The starting design is an antibody Fv set against pyrimidine/purine nucleoside phosphorylase from Geobacter sp.

Target: MSEFNNVSVVKEANIYFDGKVTSRTVIFPDGSRKTLGVMLPGEYTFNTGSAELMEILSGEMTVVLPGSPDPVAIKGGEAFEVPENASFKVNVTAVSDYICSFL

Starting design: VH: QVQLVQSGAEVKKPGASVKVSCKASGYNFKKSVIHWVRQAPGQGLEWMGRIIVGLDDIKYAPRLQDRVTMTRDTSTSTVYMELSSLRSEDTAVYYCARTNLDSGRYEYWGQGTTVTVSS VL: DVVMTQSPLSLPVTLGQPASISCKSSQSLDQSYGYKALNWFQQRPGQSPRRLIYEVSNRDSGVPDRFSGSGSGTDFTLKISRVEAEDVGVYYCMQTLQLPLTFGQGTRLEIK

In silico complex, binder last:
């Protein structure tokens, strides 16, 4: 069991794709943030500002990362990084629970 | 290029207030976390508080929270720190420092503002 | 408040030799999922502080690779592999585990 201690939670949810992807923002003591979210099955295209680390706590998806045409299978317990100012595609095949960190 | 430019030195009497400005340029102001840190002569660093500009989320050091107010003006990309009921032990150099809300990276510091409190 | 204790407080070093600064916290700074709650700062004489190391071991942009950080729990170390004249100044650790954020008392590095 894992938890974040000494954090603030932003009450307003982040809602994407008509509710199929959602998250909550968690603020750490130094003012930095992560988001905790859920993705429902579906196909999504995301754009990054900052580089991101996506840690998948549970679920199943394939990811097409910048510069590679081949999808990569990702399941619970795995992670992937996305460069800054990039676009990536995700095909979620099971409800997926994630943490997004900004790098 | 990111710059943080602070207001000039201040000389104050005990009991007065001081308001130090920190003007930012060259970055996304709404994603800024601005910290205020002070340093008394010959002493170490003391964290005073921080404001998350885009959220208007402010945290103060408990030791100072009765006397410090932090505000922002998004139209001028400026944050302010006001310290009231000044005492001689408030004599210090006051720094603003900026990090990015997303990652805590891209740290920049202002040049410092000397505040002298003397009778 | 988390108390950060640095040692030594004064560190005379011969030019070109290594230096090591210890920082101990009054409680564990461990946190899950990559939030590592310890930074290192350098303040050269007459200058504003600058961050050298964030999240225990990551060098900030423009920081020479002779600086390295390590540690976990309550024990943290900043190392300089070969001290240069420009390294003179005061070094601070700072914890970011909980509010208020707190600095160590500083280590003054001097060339002897």
């Amino acid at each position: 069991m894992s938890e974040f201690n000494n954090v603030s939670v932003v009450k307003e949810a982040n809602i994407y794709f008509d509710g199929k992807v959602t998250s909550r923002t968690v603020i750490f003591p130094d003012g930095s943030r992560k988001t905790l979210g859920v993705m429902l099955p579906g196909e999504y295209t995301f754009n990054t500002g900052s580089a991101e680390l996506m840690e998948i706590l549970s679920g199943e998806m394939t990811v097409v990362l910048p510069g590679s045409p081949d999808p990569v299978a990702i399941k619970g317990g795995e992670a992937f990084e996305v460069p800054e100012n990039a676009s990536f595609k995700v095909n979620v095949t099971a409800v997926s629970d994630y943490i997004c960190s900004f790098l | 290029q990111v710059q943080l430019v602070q207001s000039g030195a201040e000389v104050k009497k005990p009991g007065a207030s001081v308001k130090v400005s920190c003007k930012a340029s060259g970055y996304n102001f709404k994603k800024s976390v601005i910290h205020w840190v002070r340093q008394a002569p010959g002493q170490g660093l003391e964290w005073m508080g921080r404001i998350i500009v885009g959220l208007d989320d402010i945290k103060y050091a408990p030791r100072l929270q009765d006397r410090v107010t932090m505000t922002r003006d998004t139209s001028t990309s400026t944050v302010y720190m006001e310290l009231s009921s000044l005492r001689s032990e408030d004599t210090a150099v006051y720094y603003c420092a900026r990090t990015n809300l997303d990652s805590g990276r891209y740290e920049y510091w202002g040049q410092g503002t000397t505040v002298t409190v003397s009778s | 408040d988390v108390v950060m204790t640095q040692s030594p407080l004064s560190l005379p070093v011969t030019l070109g030799q290594p230096a090591s600064i210890s920082c101990k916290s009054s409680q564990s700074l461990d946190q899950s999922y990559g939030y590592k709650a310890l930074n290192w700062f350098q303040q050269r004489p007459g200058q504003s502080p600058r961050r050298l190391i964030y999240e225990v071991s990551n060098r900030d942009s423009g920081v020479p690779d002779r600086f390295s950080g390590s540690g976990s729990g309550t024990d943290f170390t900043l190392k300089i592999s070969r001290v240069e004249a420009e390294d003179v100044g005061v070094y601070y650790c700072m914890q970011t585990l909980q509010l208020p954020l707190t600095f160590g008392q500083g280590t003054r590095l001097e060339i002897k």

Numbering is sequential along each chain, and residues not marked heavy or light belong to the target. Light CDR-L1 and CDR-L3 cover the target's N-terminal stretch, S2 to N6. Both chains surround the turn from P29 to G31, while heavy CDR-H3 reaches R33, S50, F102 and L103. All structures and effects on binding described here come from a prediction model, not from experiments.

## Mutant 1

The substitutions are heavy I52→L / light Q31→S / light Y35→R. The isoleucine touches I27 and G31, the glutamine meets F4 and the N5 backbone, and the tyrosine covers F28, P29 and D30. Predicted binding is weaker, so the starting design remains the current lead. The leucine keeps only I27 and the serine disengages. The arginine pairs with D30 but sits near positively charged K34. The lost packing may be responsible, though no single change can be blamed.

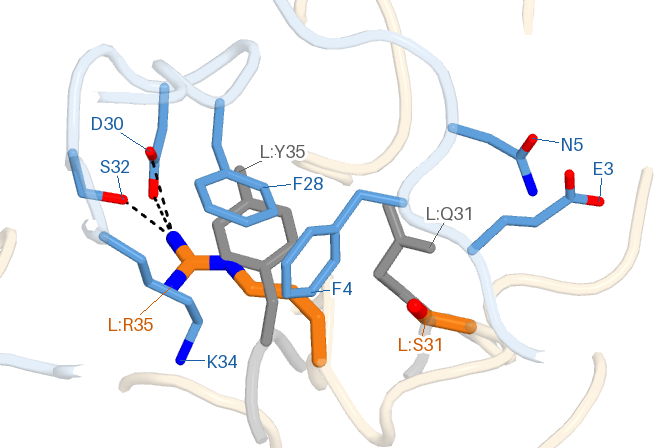
Light Y35→R / light Q31→S, with old side chains gray, new ones orange and target residues, including F4, N5, F28 and D30, blue. Here and below, any dashes link polar atoms that lie close in one sampled model; the text counts only contacts that most of the models share.

## Mutant 2

Heavy N100→V replaces a residue that only grazes S50. The substitution is predicted to be harmful. Valine finds no stable contact, and neighbouring heavy L101 and heavy D102 lose their packing and salt bridge with R33, which suggests that the asparagine helps shape CDR-H3.

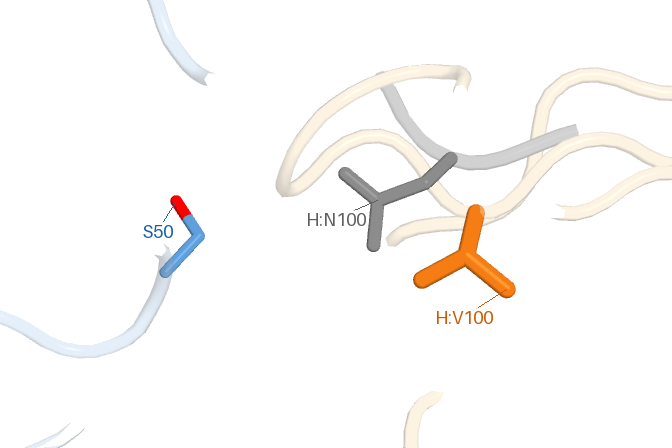
Heavy N100→V beside target S50.

## Mutant 3

In heavy D102→N / light T96→I, the original aspartate forms a salt bridge with R33, hydrogen-bonds to S50 and touches F102, while the threonine rests on D30. This mutant is predicted to bind worse. Asparagine hydrogen-bonds to R33 and keeps F102, and isoleucine stays against D30. A purely nonpolar group may suit that carboxylate poorly, but the two effects are not separated.

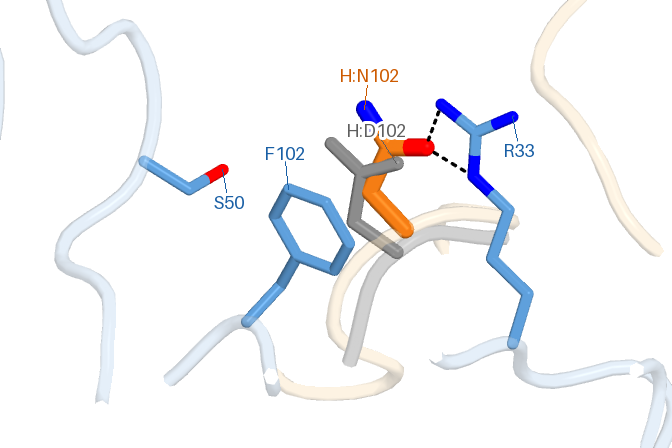
Heavy D102→N with target R33, S50 and F102.

## Mutant 4

Heavy V33→Y enlarges a side chain lying against G31. Predicted binding is about the same, and the substitution is not kept. Tyrosine adds packing with I27 and P29 and a hydrogen bond to the P29 backbone, but heavy H35 lets go of D30. The gains and losses plausibly cancel.

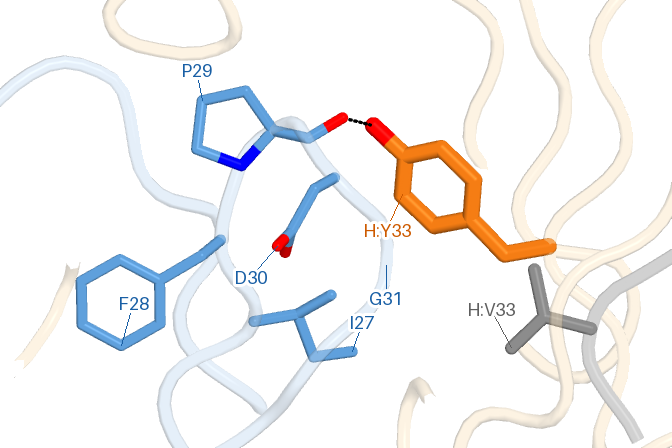
Heavy V33→Y with target I27 through G31.

## Mutant 5

Heavy V33→N / heavy K59→L / light Q31→H alters the valine on G31, a lysine that brushes S8, and the glutamine on F4 and N5. The combination is predicted to destabilize the complex greatly. The Fv cannot be placed reliably, so contacts offer no explanation.

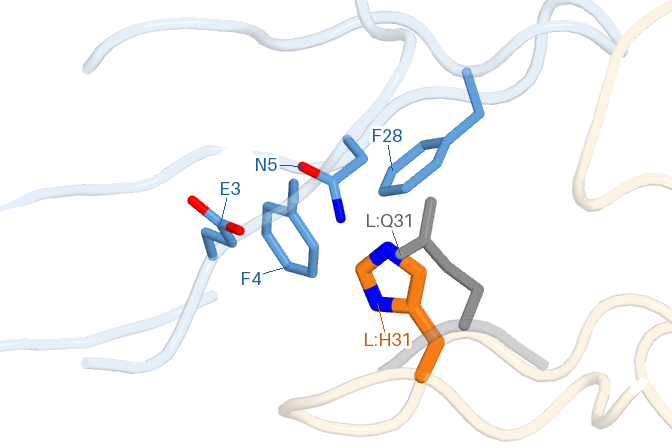
Light Q31→H with target E3, F4, N5 and F28.

## Mutant 6

Heavy D102→G / light S32→K replaces the aspartate that meets R33, S50 and F102, along with a serine hydrogen-bonded to the E3 backbone. Predicted binding is weaker. The pose is uncertain, leaving the cause open, although glycine generally makes a loop more flexible.

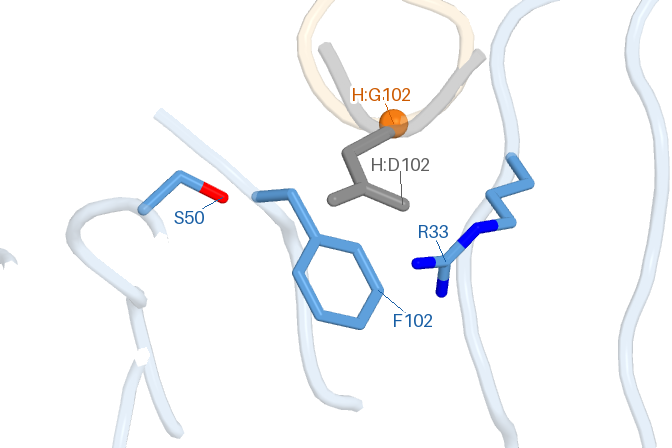
Heavy D102→G with target R33, S50 and F102.

## Mutant 7

Light L97→Y changes a leucine that scarcely reaches N6 and P29. The mutant is predicted to bind better and becomes the current lead. Tyrosine packs against N5 and hydrogen-bonds to it, while its backbone bonds to N6. Nearby, light Q31 gains F28 and light Y35 gains a hydrogen bond to D30. In this setting, a longer side chain with a polar tip appears to suit the target's asparagines.

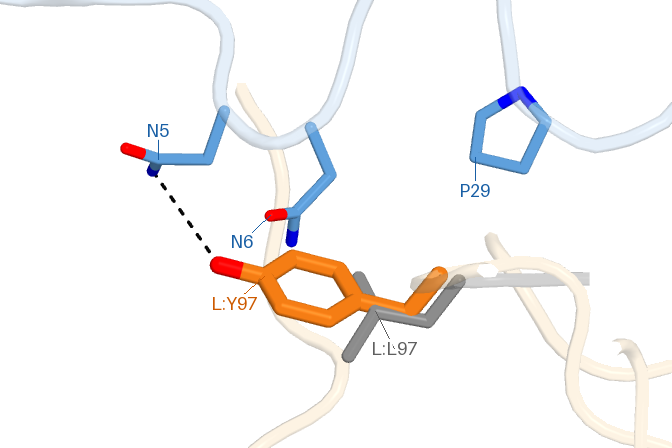
Light L97→Y with target N5, N6 and P29.

## Mutant 8

Heavy D102→N, now alone, removes the charge from the residue contacting R33, S50 and F102. It is predicted to be harmless but is not carried forward. Asparagine hydrogen-bonds to R33 and S50, keeps F102 and adds a backbone bond to R33. These bonds seem able to stand in for the salt bridge, which casts suspicion on light T96→I in mutant 3.

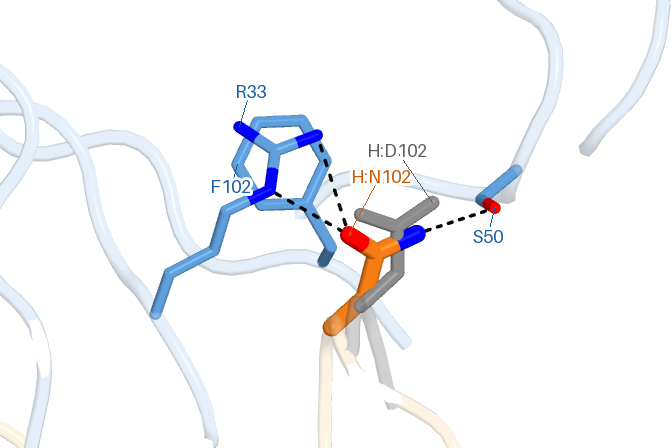
Heavy D102→N among target R33, S50 and F102.

## Mutant 9

Heavy I52→V shortens the side chain spanning I27 and G31. This is predicted to destabilize the complex. Valine holds only G31, while heavy L55 and heavy D57 pick up I27. Since leucine in mutant 1 holds only I27, isoleucine probably has the shape needed to bridge both.

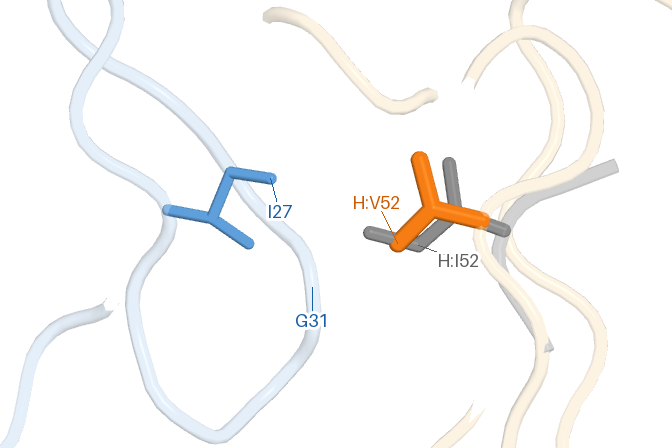
Heavy I52→V with target I27 and G31.

## Mutant 10

Light Y35→K / light Q98→W replaces the tyrosine over F28, P29 and D30 and a glutamine resting on N6. Predicted binding is far weaker. No dependable pose emerges, so the loss cannot be traced to either site.

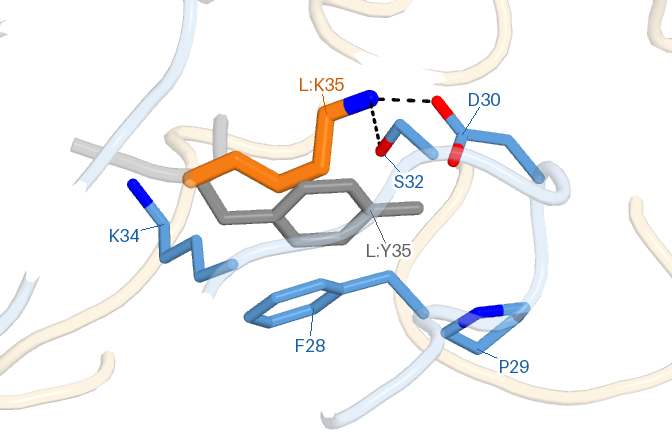
Light Y35→K with target F28, P29, D30 and K34.

## Mutant 11

Light Y35→Q / light L101→H changes the same tyrosine and a leucine that also lies against P29. The mutant is predicted to bind much worse. Its placement is too uncertain to read contacts from, though making two of the proline's partners more polar could be costly.

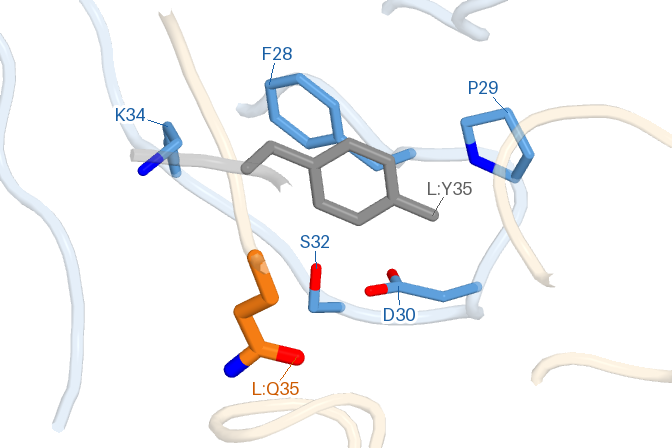
Light Y35→Q with target F28, P29, D30 and K34.

## Mutant 12

Heavy Y106→E / light Y97→L replaces a heavy-chain tyrosine with no lasting target contact and reverts the light-chain tyrosine at N5 and N6. The pair is predicted to be harmful. Glutamate also stays off the target, and leucine keeps the backbone bond to N6 but loses N5. Given mutant 7, the reversion is the likelier cause.

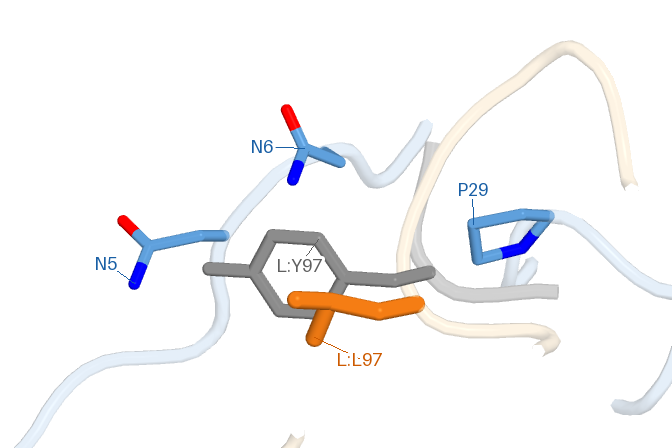
Light Y97→L with target N5, N6 and P29.

## Mutant 13

Light Y35→V / light T96→H alters two partners of D30, the first of which also covers F28 and P29. Predicted binding is weaker. Histidine still touches D30, but valine reaches only F28. Reduced coverage of the turn may matter, as may the bulk of the histidine.

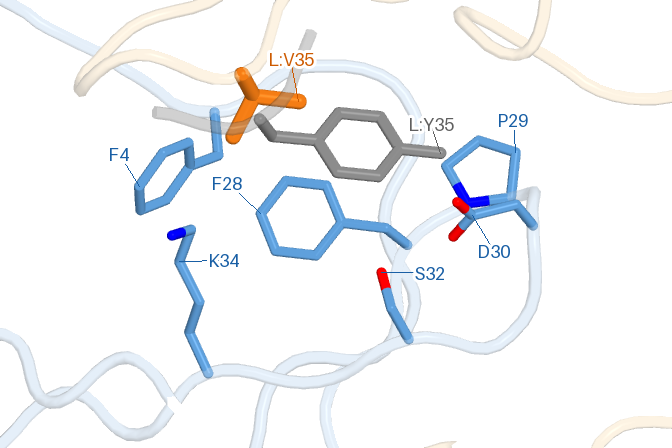
Light Y35→V with target F28, P29 and D30.

## Mutant 14

Heavy L101→E / heavy D102→N / heavy R105→K reworks CDR-H3. The leucine lies on target S32 and R33, the aspartate engages R33, S50 and F102, and the arginine touches L103. Together the substitutions are predicted to stabilize the complex, and all three enter the current lead.

Glutamate takes over the salt bridge with R33 and retains the backbone bond to it. Asparagine keeps F102, lysine keeps L103, and heavy K31 no longer holds its positive charge near R33. Heavy position 101 may be a better place for the acid, although that substitution is not tested alone.

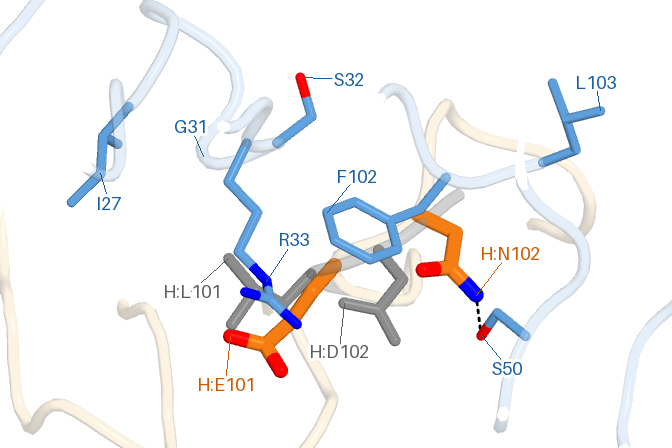
Heavy L101→E / heavy D102→N with target S32, R33, S50 and F102.

## Mutant 15

The substitutions are light S32→K / light Y35→R / light Y97→A. In the current lead, the first position meets E3 and F4, the second covers F28 to D30, and the third makes only a backbone bond to N6. Predicted binding is essentially unchanged, and none is kept. Lysine and alanine hardly reach the target, whereas arginine lies along F28 and K34 and hydrogen-bonds to target S32 and the R33 backbone. Its new contacts may offset the losses.

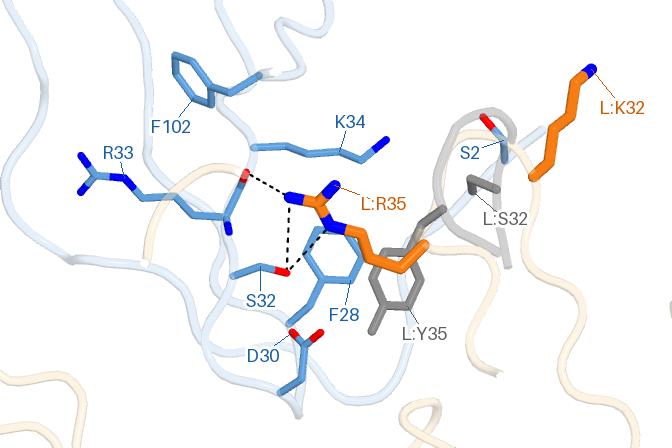
Light S32→K / light Y35→R with target S2, F28, S32, R33 and K34.

## Mutant 16

Heavy N102→D / light Y35→R replaces the asparagine on F102 and the tyrosine over F28 to D30. The pair is predicted to be harmless, and the current lead stands. Aspartate regains its salt bridge with R33. Arginine contacts the same residues as in mutant 15, with its charge near that of K34, while light Q31 and light S32 lose contacts. This looks like an even trade.

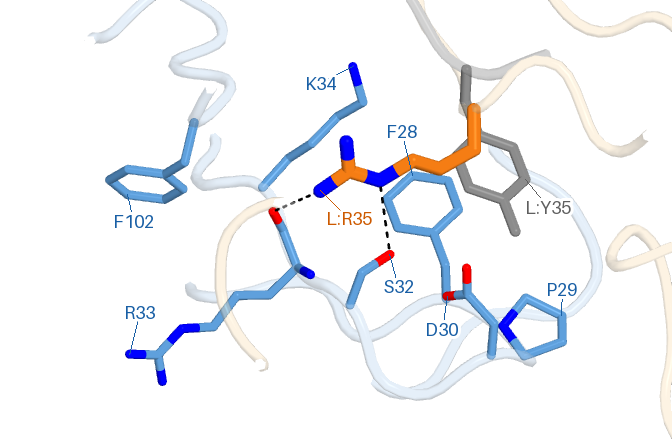
Light Y35→R with target F28, S32, R33 and K34.

## Mutant 17

Heavy S103→N / heavy Y106→E changes a serine touching F102 and a tyrosine without a steady target partner. Predicted binding is stronger, and both substitutions are kept. Asparagine packs against F102 and L103 and hydrogen-bonds to the L103 backbone. This added hold on the target's C-terminus is the likely reason, though the glutamate, which makes no stable contact, could contribute indirectly.

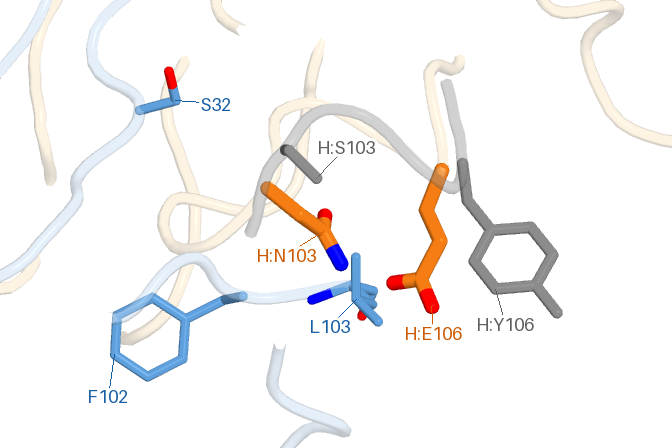
Heavy S103→N / heavy Y106→E with target S32, F102 and L103.

## The resulting design

Mutant 17 is the best design overall, with a confidently modelled interface and far stronger predicted binding than the start. It carries heavy L101→E / heavy D102→N / heavy S103→N / heavy R105→K / heavy Y106→E / light L97→Y.

Final design: VH: QVQLVQSGAEVKKPGASVKVSCKASGYNFKKSVIHWVRQAPGQGLEWMGRIIVGLDDIKYAPRLQDRVTMTRDTSTSTVYMELSSLRSEDTAVYYCARTNENNGKEEYWGQGTTVTVSS VL: DVVMTQSPLSLPVTLGQPASISCKSSQSLDQSYGYKALNWFQQRPGQSPRRLIYEVSNRDSGVPDRFSGSGSGTDFTLKISRVEAEDVGVYYCMQTYQLPLTFGQGTRLEIK

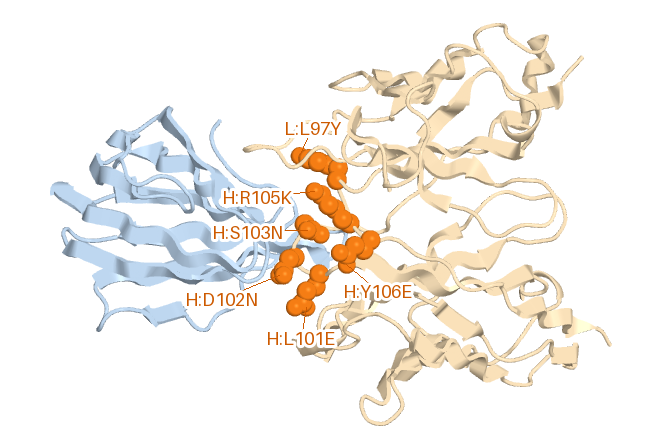
The final complex, with the target pale blue, the binder pale orange and side chains that differ from the start as orange spheres.

## What the predictions favor

Around R33 and the target's C-terminus, the predictions favor an acid at heavy 101 to pair with the arginine, followed by asparagines at heavy 102 and 103 that pack against F102 and bond to the target backbone. A charge at heavy 102 appears optional. Heavy N100 is best retained despite making little contact.

Around I27 to G31, they favor close packing: isoleucine at heavy 52, leucine at light 101 against P29, and heavy H35 and a small polar threonine at light 96 beside D30. Light 35 suits tyrosine, which both covers the turn and hydrogen-bonds to it, although arginine is tolerated in some combinations. Along the N-terminal stretch, they favor glutamine at light 31 and tyrosine at light 97, whose benefit seems to depend on its surroundings.

The clearest things to avoid are valine at heavy 52 or heavy 100, each predicted to weaken binding by itself. Lysine, glutamine or valine at light 35, bulkier residues at light 96, replacements of light Q31 and glycine at heavy 102 are also suspect, but their predicted losses all come in combination with other substitutions.